Q: The target is a DUF4304 domain-containing protein from Bacteroidota.
Target sequence: MIKDKFKEIVKAGIYPPLKDAGFKKSGNHFIKKLDETQQVVTLQLSQGNSHEQLRFYFRCGILINGIKPEPRDLKSEVYADYRFSIDRVTNEFDNDQFDITNDTQIAPIAKKIEEVIKSELIPFFNKHETEKACIDFMTSQDSLQGSFDLIKYLCVNNQISHLEEYVIRLTKFLKSIKGQYSDPNTARKRVDKMISLISEFEKLTPELKEKIEKSW
Starting binder sequence: MSIEEKIDELLEVLKKNGLDEYKKLVNSDDAYFFIFGGKNEEAKRMEQLYILKEIIKNELGEDYFD

The predicted pose of the binder on its target:
């Protein structure tokens, strides 16, 4: 009964716009493979579901084929290099979770979800189809997501100006959130790991190290 | 069984099945900060458990936990 409503919402509002955009369905995963990237929408079902309520989440992701040397297959959002929820692209929902009850009217919810997927989610994915677009986007965020892989990528590809900008941004961000860690030294240790990684790739100059330390 | 013991048990499942390379996804601070904003250790453990279960289902079978 509740599961049937979930399946109807997927059939009416989720899969059609994703299929039109080139995603292929595999269970609760919708995957689009491109030349340089792979994109996924994963519908995560909550473990606390009952016969009276089903909760699910949109977990989205992008895998950048070239950020690591080995071929990888984006089977689920947890394998992605960049993970995000639907609230990254829209303000149309309260939080990124969806509750289905016996009182839920399928058509209004499915239509609203379809409109968001078409007008906000798909355009976001379309802006991030290339390796360059994804790297530029991720390195412009105040986020730790993928940071060590991104530093390695910038070092290996000798993108020194970009590396400097990104590491300074990360250092300022880590300083700004250091109070959120249980261990007050955690943020500084991560800055030290970033410095060590840049040094390992022989890209750490005295000038860069000084700029990092001044940003802390 | 505590959530930490469940996590350790599933990490052992990865190790026994040649999947230990995925441990870095489970233990990443990104799992902690991506979903829950950094301060909630219970939320961090719940996300680690989610990632572990997803990897196991995708690599060892969708019905592994049935």
């Amino acid at each position: 009964m509740i599961k049937d409503k979930f399946k109807e919402i997927v059939k009416a509002g989720i899969y059609p716009p994703l299929k039109d955009a080139g995603f292929k369905k595999s269970g609760n995963h919708f995957i689009k493979k491109l030349d340089e990237t792979q994109q996924v929408v994963t519908l995560q079902l909550s473990q606390g579901n009952s016969h009276e309520q089903l909760r699910f989440y949109f977990r989205c992701g992008i895998l950048i084929n070239g950020i690591k040397p080995e071929p990888r297959d984006l089977k689920s959002e947890v394998y992605a290099d960049y993970r995000f929820s639907i609230d990254r692209v829209t303000n149309e929902f309260d939080n990124d979770q969806f509750d289905i009850t016996n009182d839920t009217q399928i058509a209004p919810i499915a239509k609203k979800i379809e409109e968001v997927i078409k007008s906000e989610l798909i355009p976001f994915f379309n802006k991030h189809e290339t390796e360059k677009a994804c790297i530029d986007f991720m390195t412009s965020q105040d986020s730790l997501q993928g940071s060590f892989d991104l530093i390695k990528y910038l070092c290996v590809n000798n993108q020194i100006s970009h590396l400097e900008e990104y590491v300074i941004r990360l250092t300022k961000f880590l300083k700004s959130i250091k109070g959120q860690y249980s261990d007050p030294n955690t943020a500084r240790k991560r800055v030290d790991k970033m410095i060590s990684l840049i040094s390992e790739f022989e890209k750490l100059t005295p000038e860069l190290k000084e700029k990092i330390e001044k940003s802390w | 069984m505590s959530i930490e013991e469940k996590i350790d048990e599933l990490l052992e499942v990865l190790k026994k099945n040649g999947l230990d390379e995925y441990k870095k996804l489970v233990n990443s601070d990104d799992a902690y900060f991506f979903i829950f904003g950094g301060k909630n250790e219970e939320a961090k453990r719940m996300e680690q458990l989610y990632i572990l279960k997803e990897i196991i289902k995708n690599e060892l079978g969708e019905d592994y936990f049935d």
Structures and binding outcomes alike are computed here; none has been measured. The first variant carries K24M and E59K. The binder's K24, on helix 2, sits near the like-charged K68 of the target, while E59, on helix 4, forms a salt bridge with the target's K75 and a hydrogen bond with its Y79. Does the binder become less sticky toward the target?

A: Yes, much less sticky, by prediction. The model no longer settles on a reliable placement for the complex, so there are no new contacts to read. K59 probably sets a positive charge against the target's K75, but K24M came along with it, so the blame can't be assigned. The parent sequence stays as it was.

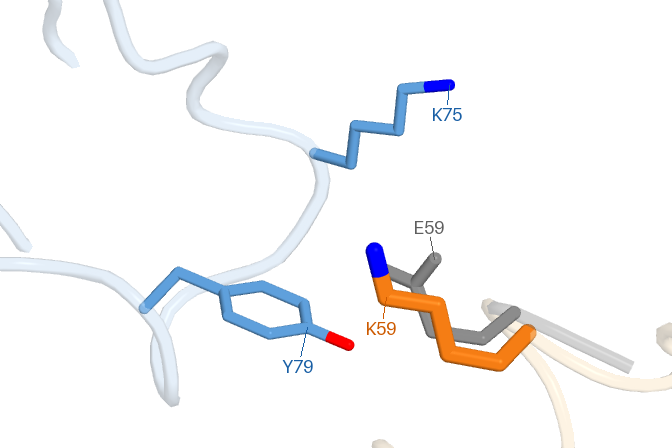
Close-up of E59K, with the old side chain in gray, the new one in orange and the target's K75 and Y79 in blue. The close-ups each come from a single predicted structure, whose polar contacts are dashed; a bond that most other predictions lack is treated as absent in the text.

Q: How does E54P change affinity for the target? E54 lies within helix 4, where it hydrogen-bonds to the target's S76 and rests against its V78.

A: It is predicted to lower it greatly. Again no trustworthy placement emerges. Proline fits poorly inside a helix, so the likely cause is damage to helix 4 itself, on top of the lost acid. The parent sequence is unchanged.

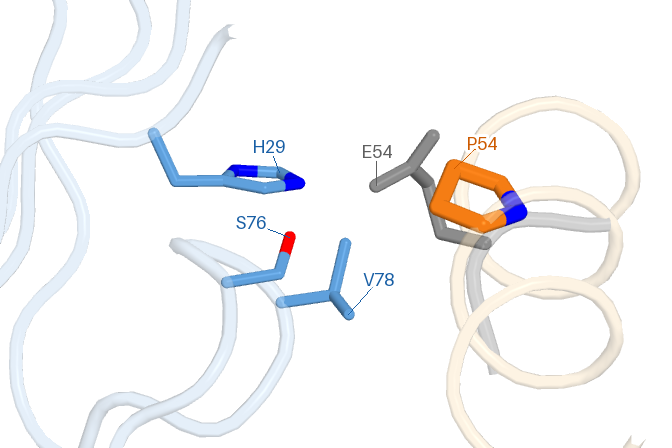
Close-up of E54P, laid onto the earlier design's pose, near the target's H29, S76 and V78.

Q: Which direction does binding move with F34L? F34, on helix 3, packs against the target's R83 and F84.

A: Nowhere, by prediction; it stays about flat. The binder shifts on the surface: L34 now packs against the target's L144 and Y181, while the binder's F33 gives up its own contact with Y181. Leucine is still greasy, which may be why one set of contacts can stand in for the other. With no gain, the substitution isn't carried forward.

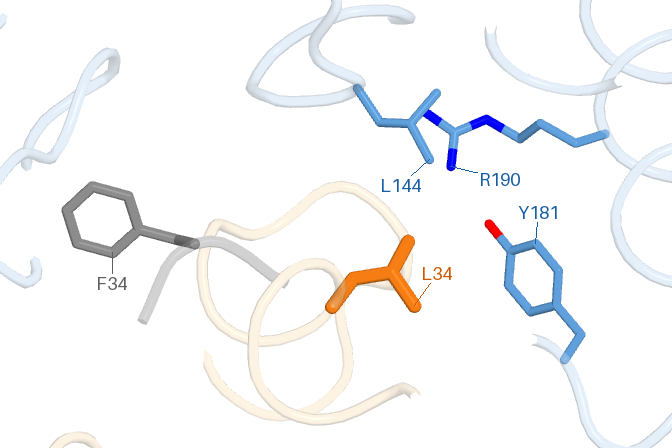
Close-up of F34L, with the old binder laid onto the new pose, near the target's L144, Y181 and R190.

Q: Now a variant with A31F and K39F. A31, on helix 3, makes only slight contact with the target's R83, and K39, in a loop, packs against its Q180. Is it true that this pair would leave binding unaffected?

A: No, binding is predicted to rise. Yet the contacts don't show why: F31 has no lasting contact with the target, and F39 only grazes Q180. Nor can the two substitutions be told apart. Both are carried forward, so the parent sequence now has F31 and F39.

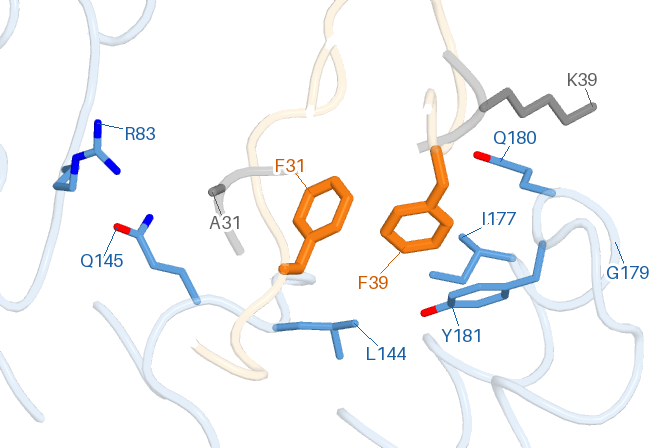
Close-up of A31F and K39F near the target's R83, L144, Q145, I177, G179, Q180 and Y181.

Q: In a hypothetical where the parent sequence acquires D30T and F39M, which direction would binding move? D30, in a loop, packs against the target's Q145, hydrogen-bonds to the backbone of G146 and forms a salt bridge with R190. F39 is the residue that grazes Q180.

A: Downward, most likely. T30 has only faint contact with the target's L144, Q145, G146 and S147, and M39 has none that lasts. Threonine carries no charge to pair with R190, which probably hurts, though F39M may contribute. Neither substitution is kept.

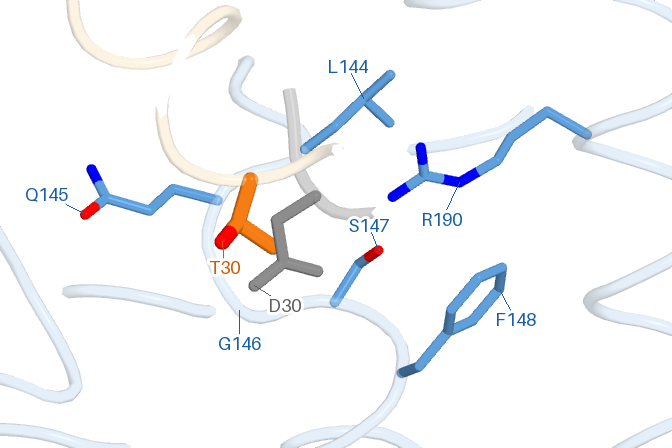
Close-up of D30T near the target's L144, Q145, G146, S147, F148 and R190.

Q: Does the binder bind the target better with D30S and E59L? D30 has the contacts just described, and E59 still pairs with the target's K75 and hydrogen-bonds to Y79.

A: No, far worse, according to the model, which finds no dependable placement for this variant. Both substitutions remove an acid that faces a basic residue of the target, a plausible reason for the drop, but their shares can't be separated. The parent sequence keeps D30 and E59.

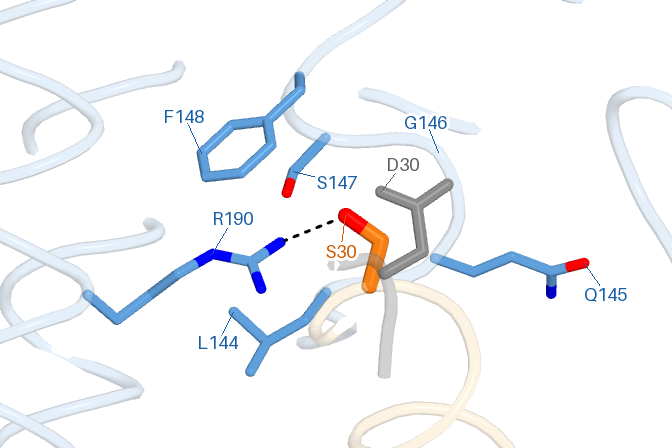
Close-up of D30S near the target's L144, Q145, G146, S147, F148 and R190.

Q: If F31M and E59H go in together, does the binder become less sticky toward the target? F31 has no lasting contact, and E59 holds its salt bridge with the target's K75 and its hydrogen bond with Y79.

A: Yes, less sticky, by prediction. M31 gains packing against the target's R83, and H59 keeps the hydrogen bond with Y79 but loses the salt bridge with K75. The missing negative charge at 59 is the likelier culprit, although F31M isn't cleared. Neither is kept.

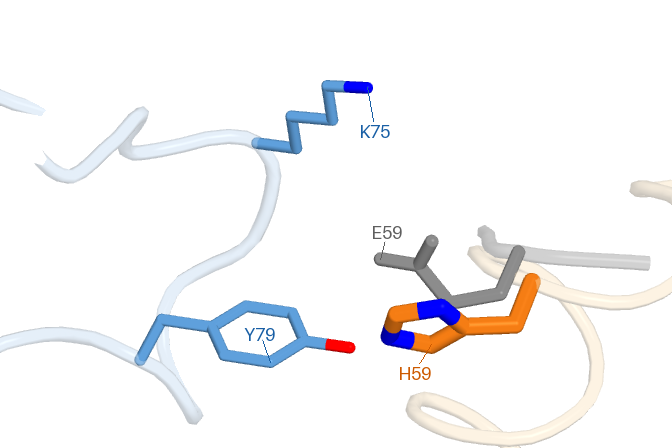
Close-up of E59H near the target's K75 and Y79.

Q: How does the combination of K24P, D29E and N58S change affinity? K24 has no lasting contact in the current parent sequence. D29, in the loop beside D30, lightly touches the target's R190, and N58, on helix 4, packs against K75 and Y79.

A: It is predicted to raise it. E29 forms a salt bridge with the target's K193, S58 packs against the same two residues as N58 did, and P24 still touches nothing steadily. The new charge pair is the most visible gain, but the three substitutions aren't separated. All three join the parent sequence.

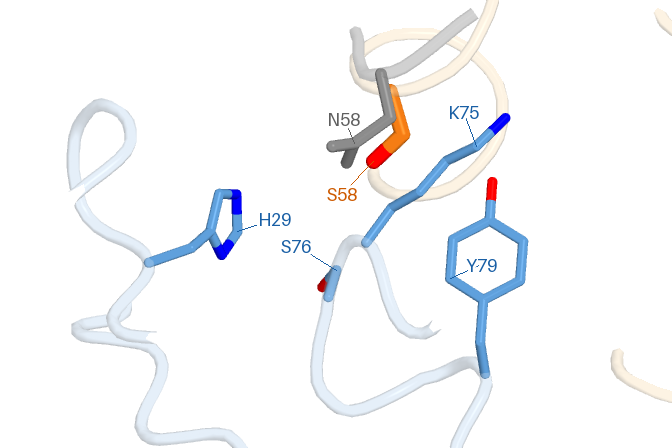
Close-up of N58S near the target's H29, K75, S76 and Y79.

Q: Which direction does binding move with E29R, which replaces the residue now paired with the target's K193?

A: Downward, by prediction. R29 has no lasting contact with the target. A positive charge is likely a poor match for a spot near K193 and R190, both basic. E29 stays.

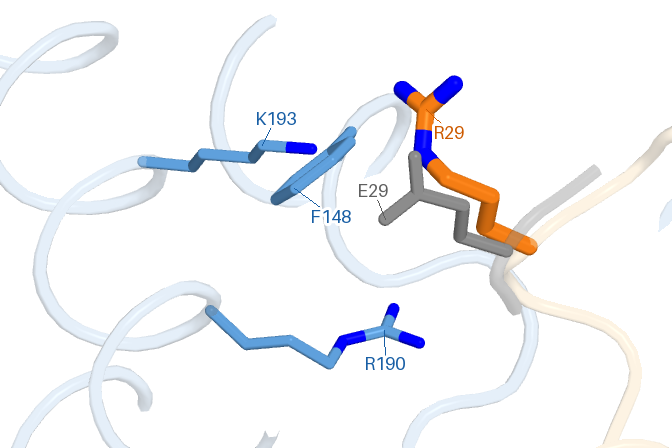
Close-up of E29R near the target's F148, R190 and K193.

Q: Is it true that E54Q with I55L would leave binding unaffected? E54 hydrogen-bonds to the target's S76 and packs on V78, and its helix 4 neighbor I55 lightly touches V78 and Y79.

A: No, binding is expected to drop. L55 packs more fully on V78 and Y79, and the binder's Y50 gains contact with the target's E77. Against that, Q54 keeps V78 but loses S76, and the binder's D30 loses its salt bridge with R190. Those lost polar contacts probably outweigh the added packing. The parent sequence stands.

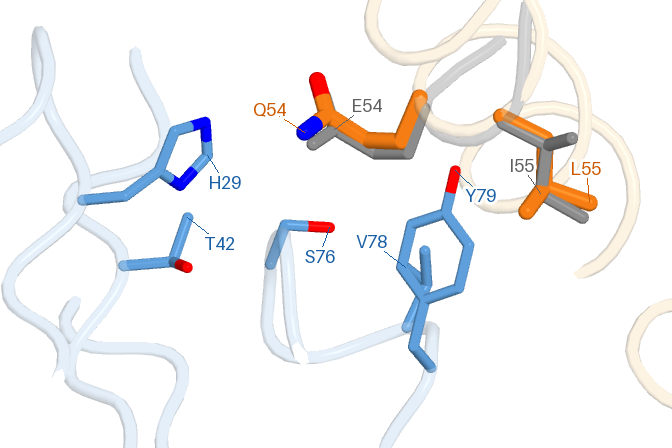
Close-up of E54Q and I55L near the target's H29, T42, S76, V78 and Y79.

Q: In a hypothetical where the parent sequence acquires E54K alone, which direction would binding move?

A: Sharply downward, most likely. K54 does find partners: a hydrogen bond with the target's Q44, a salt bridge with E77 and packing on V78. But the bond to S76 is gone, the binder's I51 loses R83, and its S58 loses K75. Reversing the charge at 54 seems to cost more than the new salt bridge returns. E54 stays.

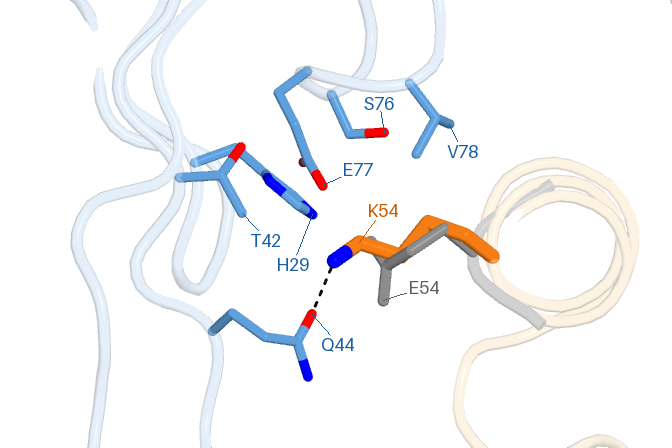
Close-up of E54K near the target's H29, T42, Q44, S76, E77 and V78.

Q: Does the binder bind the target better with F34Y and I55Y? F34 packs against the target's R83, and I55 lightly touches V78 and Y79.

A: No, much worse, by prediction, with no reliable placement. Tyrosine adds a polar group at 34 and considerable bulk at 55, and either could disturb the fit; this variant can't say which. Neither is kept.

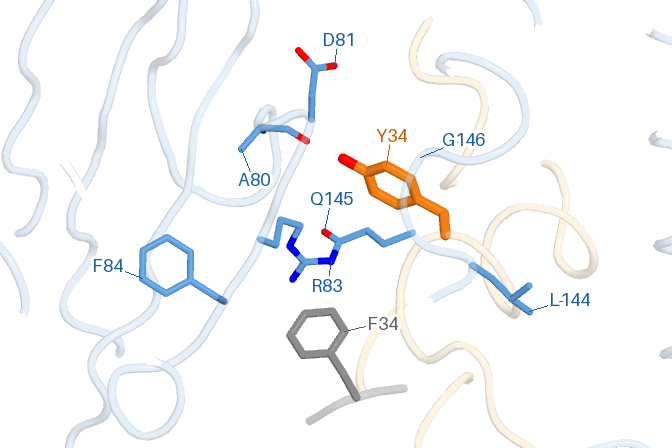
Close-up of F34Y, laid onto the earlier design's pose, near the target's A80, D81, R83, F84, L144, Q145 and G146.

Q: With I35P, does the binder become less sticky toward the target? I35, on helix 3, has slight contact with the target's R59 and R83.

A: No, it is predicted to become stickier. P35 has no lasting contact with the target, so the contacts don't explain the gain. Since I35P is the only change, the improvement does belong to it. It is carried forward.

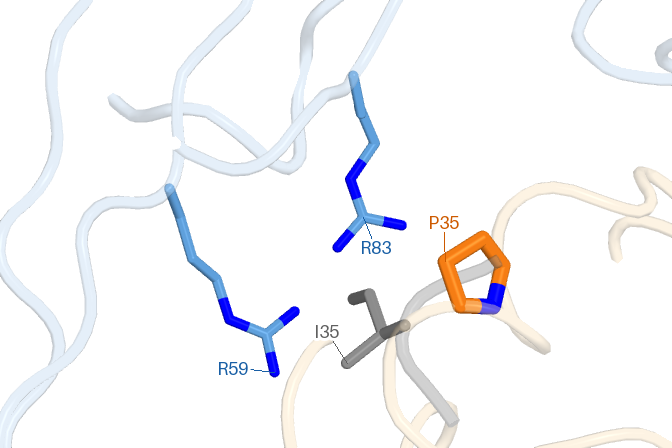
Close-up of I35P near the target's R59 and R83.

Q: How does the variant with E29A, F31I and E54I change affinity? E29 pairs with the target's K193, and its backbone hydrogen-bonds to R190. F31 now packs against L144, I177 and Y181, and E54 still holds S76 and V78.

A: It is predicted to lower it greatly. A29 has no lasting contact, I31 packs on the target's L144 and Q145, and I54 keeps only V78. The binder also shifts, and its D30 loses L144, Q145 and the backbone of G146. Losing two acids and an aromatic ring plausibly adds up, but no single substitution can be blamed. The parent sequence is unchanged.

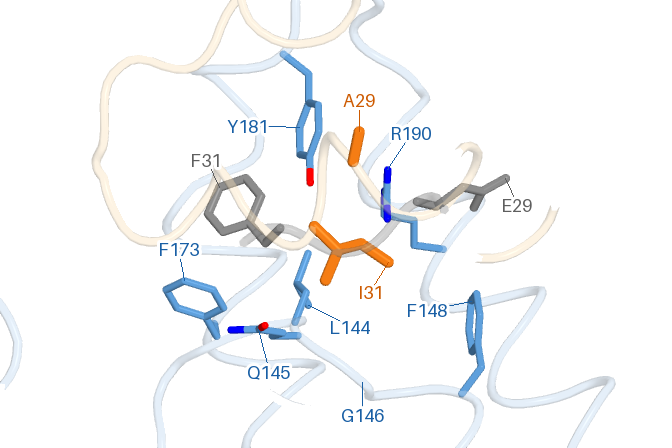
Close-up of F31I and E29A near the target's L144, Q145, G146, F148, F173, Y181 and R190.

Q: Which direction does binding move with Y32K? Y32, on helix 3, packs against the target's R83 and F84.

A: Far downward, by prediction. The binder shifts, and K32 packs on and hydrogen-bonds to the target's Q180 instead. The binder's F33 gains I177, but Y22 and L25 both lose Y79, and D30 loses the backbone of G146. Lysine lacks the aromatic ring and brings a positive charge, probably a poor replacement beside R83. Y32 stays.

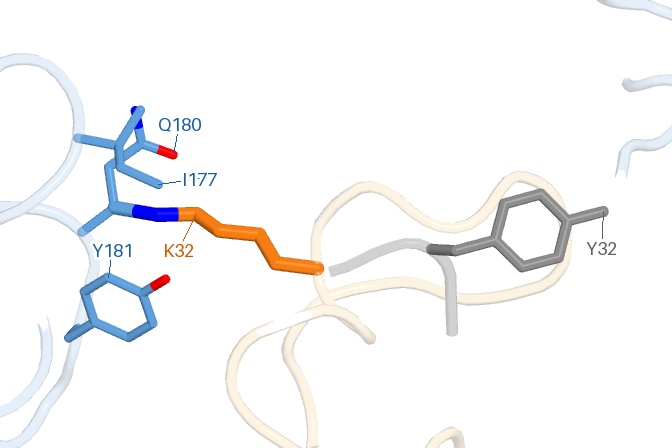
Close-up of Y32K, with the old binder laid onto the new pose, near the target's I177, Q180 and Y181.

Q: Which sequence is the overall best, then?

A: The parent sequence as it stood after I35P. It carries K24P, D29E, A31F, I35P, K39F and N58S, and is predicted to bind far better than the starting sequence.
Final binder sequence: MSIEEKIDELLEVLKKNGLDEYKPLVNSEDFYFFPFGGFNEEAKRMEQLYILKEIIKSELGEDYFD

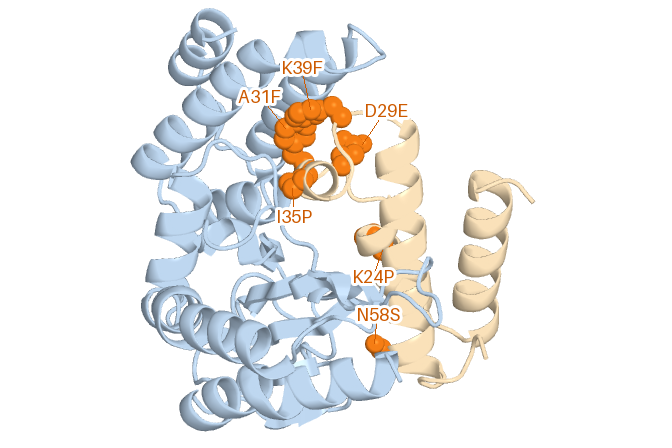
The whole final complex, with the target in pale blue, the binder in pale orange and the side chains that differ from the start as orange spheres.

Q: What does this target want from a binder?

A: The predictions favor acids facing its basic residues. E29 meets K193, D30 meets R190 and the backbone of G146, E59 meets K75, and E47 meets R59 and R83, though E47 was never varied. Arginine at 29 is predicted to hurt on its own. Every replacement at 30 and 59 also loses, but always alongside another substitution.

Position 54 favors glutamate, which reaches S76 and V78. Proline and lysine each fail there alone, and glutamine and isoleucine fail in company.

Greasy and aromatic side chains cover the rest. Y22 and L25 rest on Y79, Y50 on Q44, R59 and V78, and F31 on L144, I177 and Y181. Y32 belongs on R83 and F84, where lysine is strongly disfavored. Position 34 accepts leucine as readily as phenylalanine; tyrosine there was tried only with I55Y, and that pair fails.

What to avoid, then, is a basic residue at 29 or 54, the loss of the acids, and proline within helix 4. Proline isn't barred everywhere, since at 35 it is predicted to help, for reasons the contacts leave open.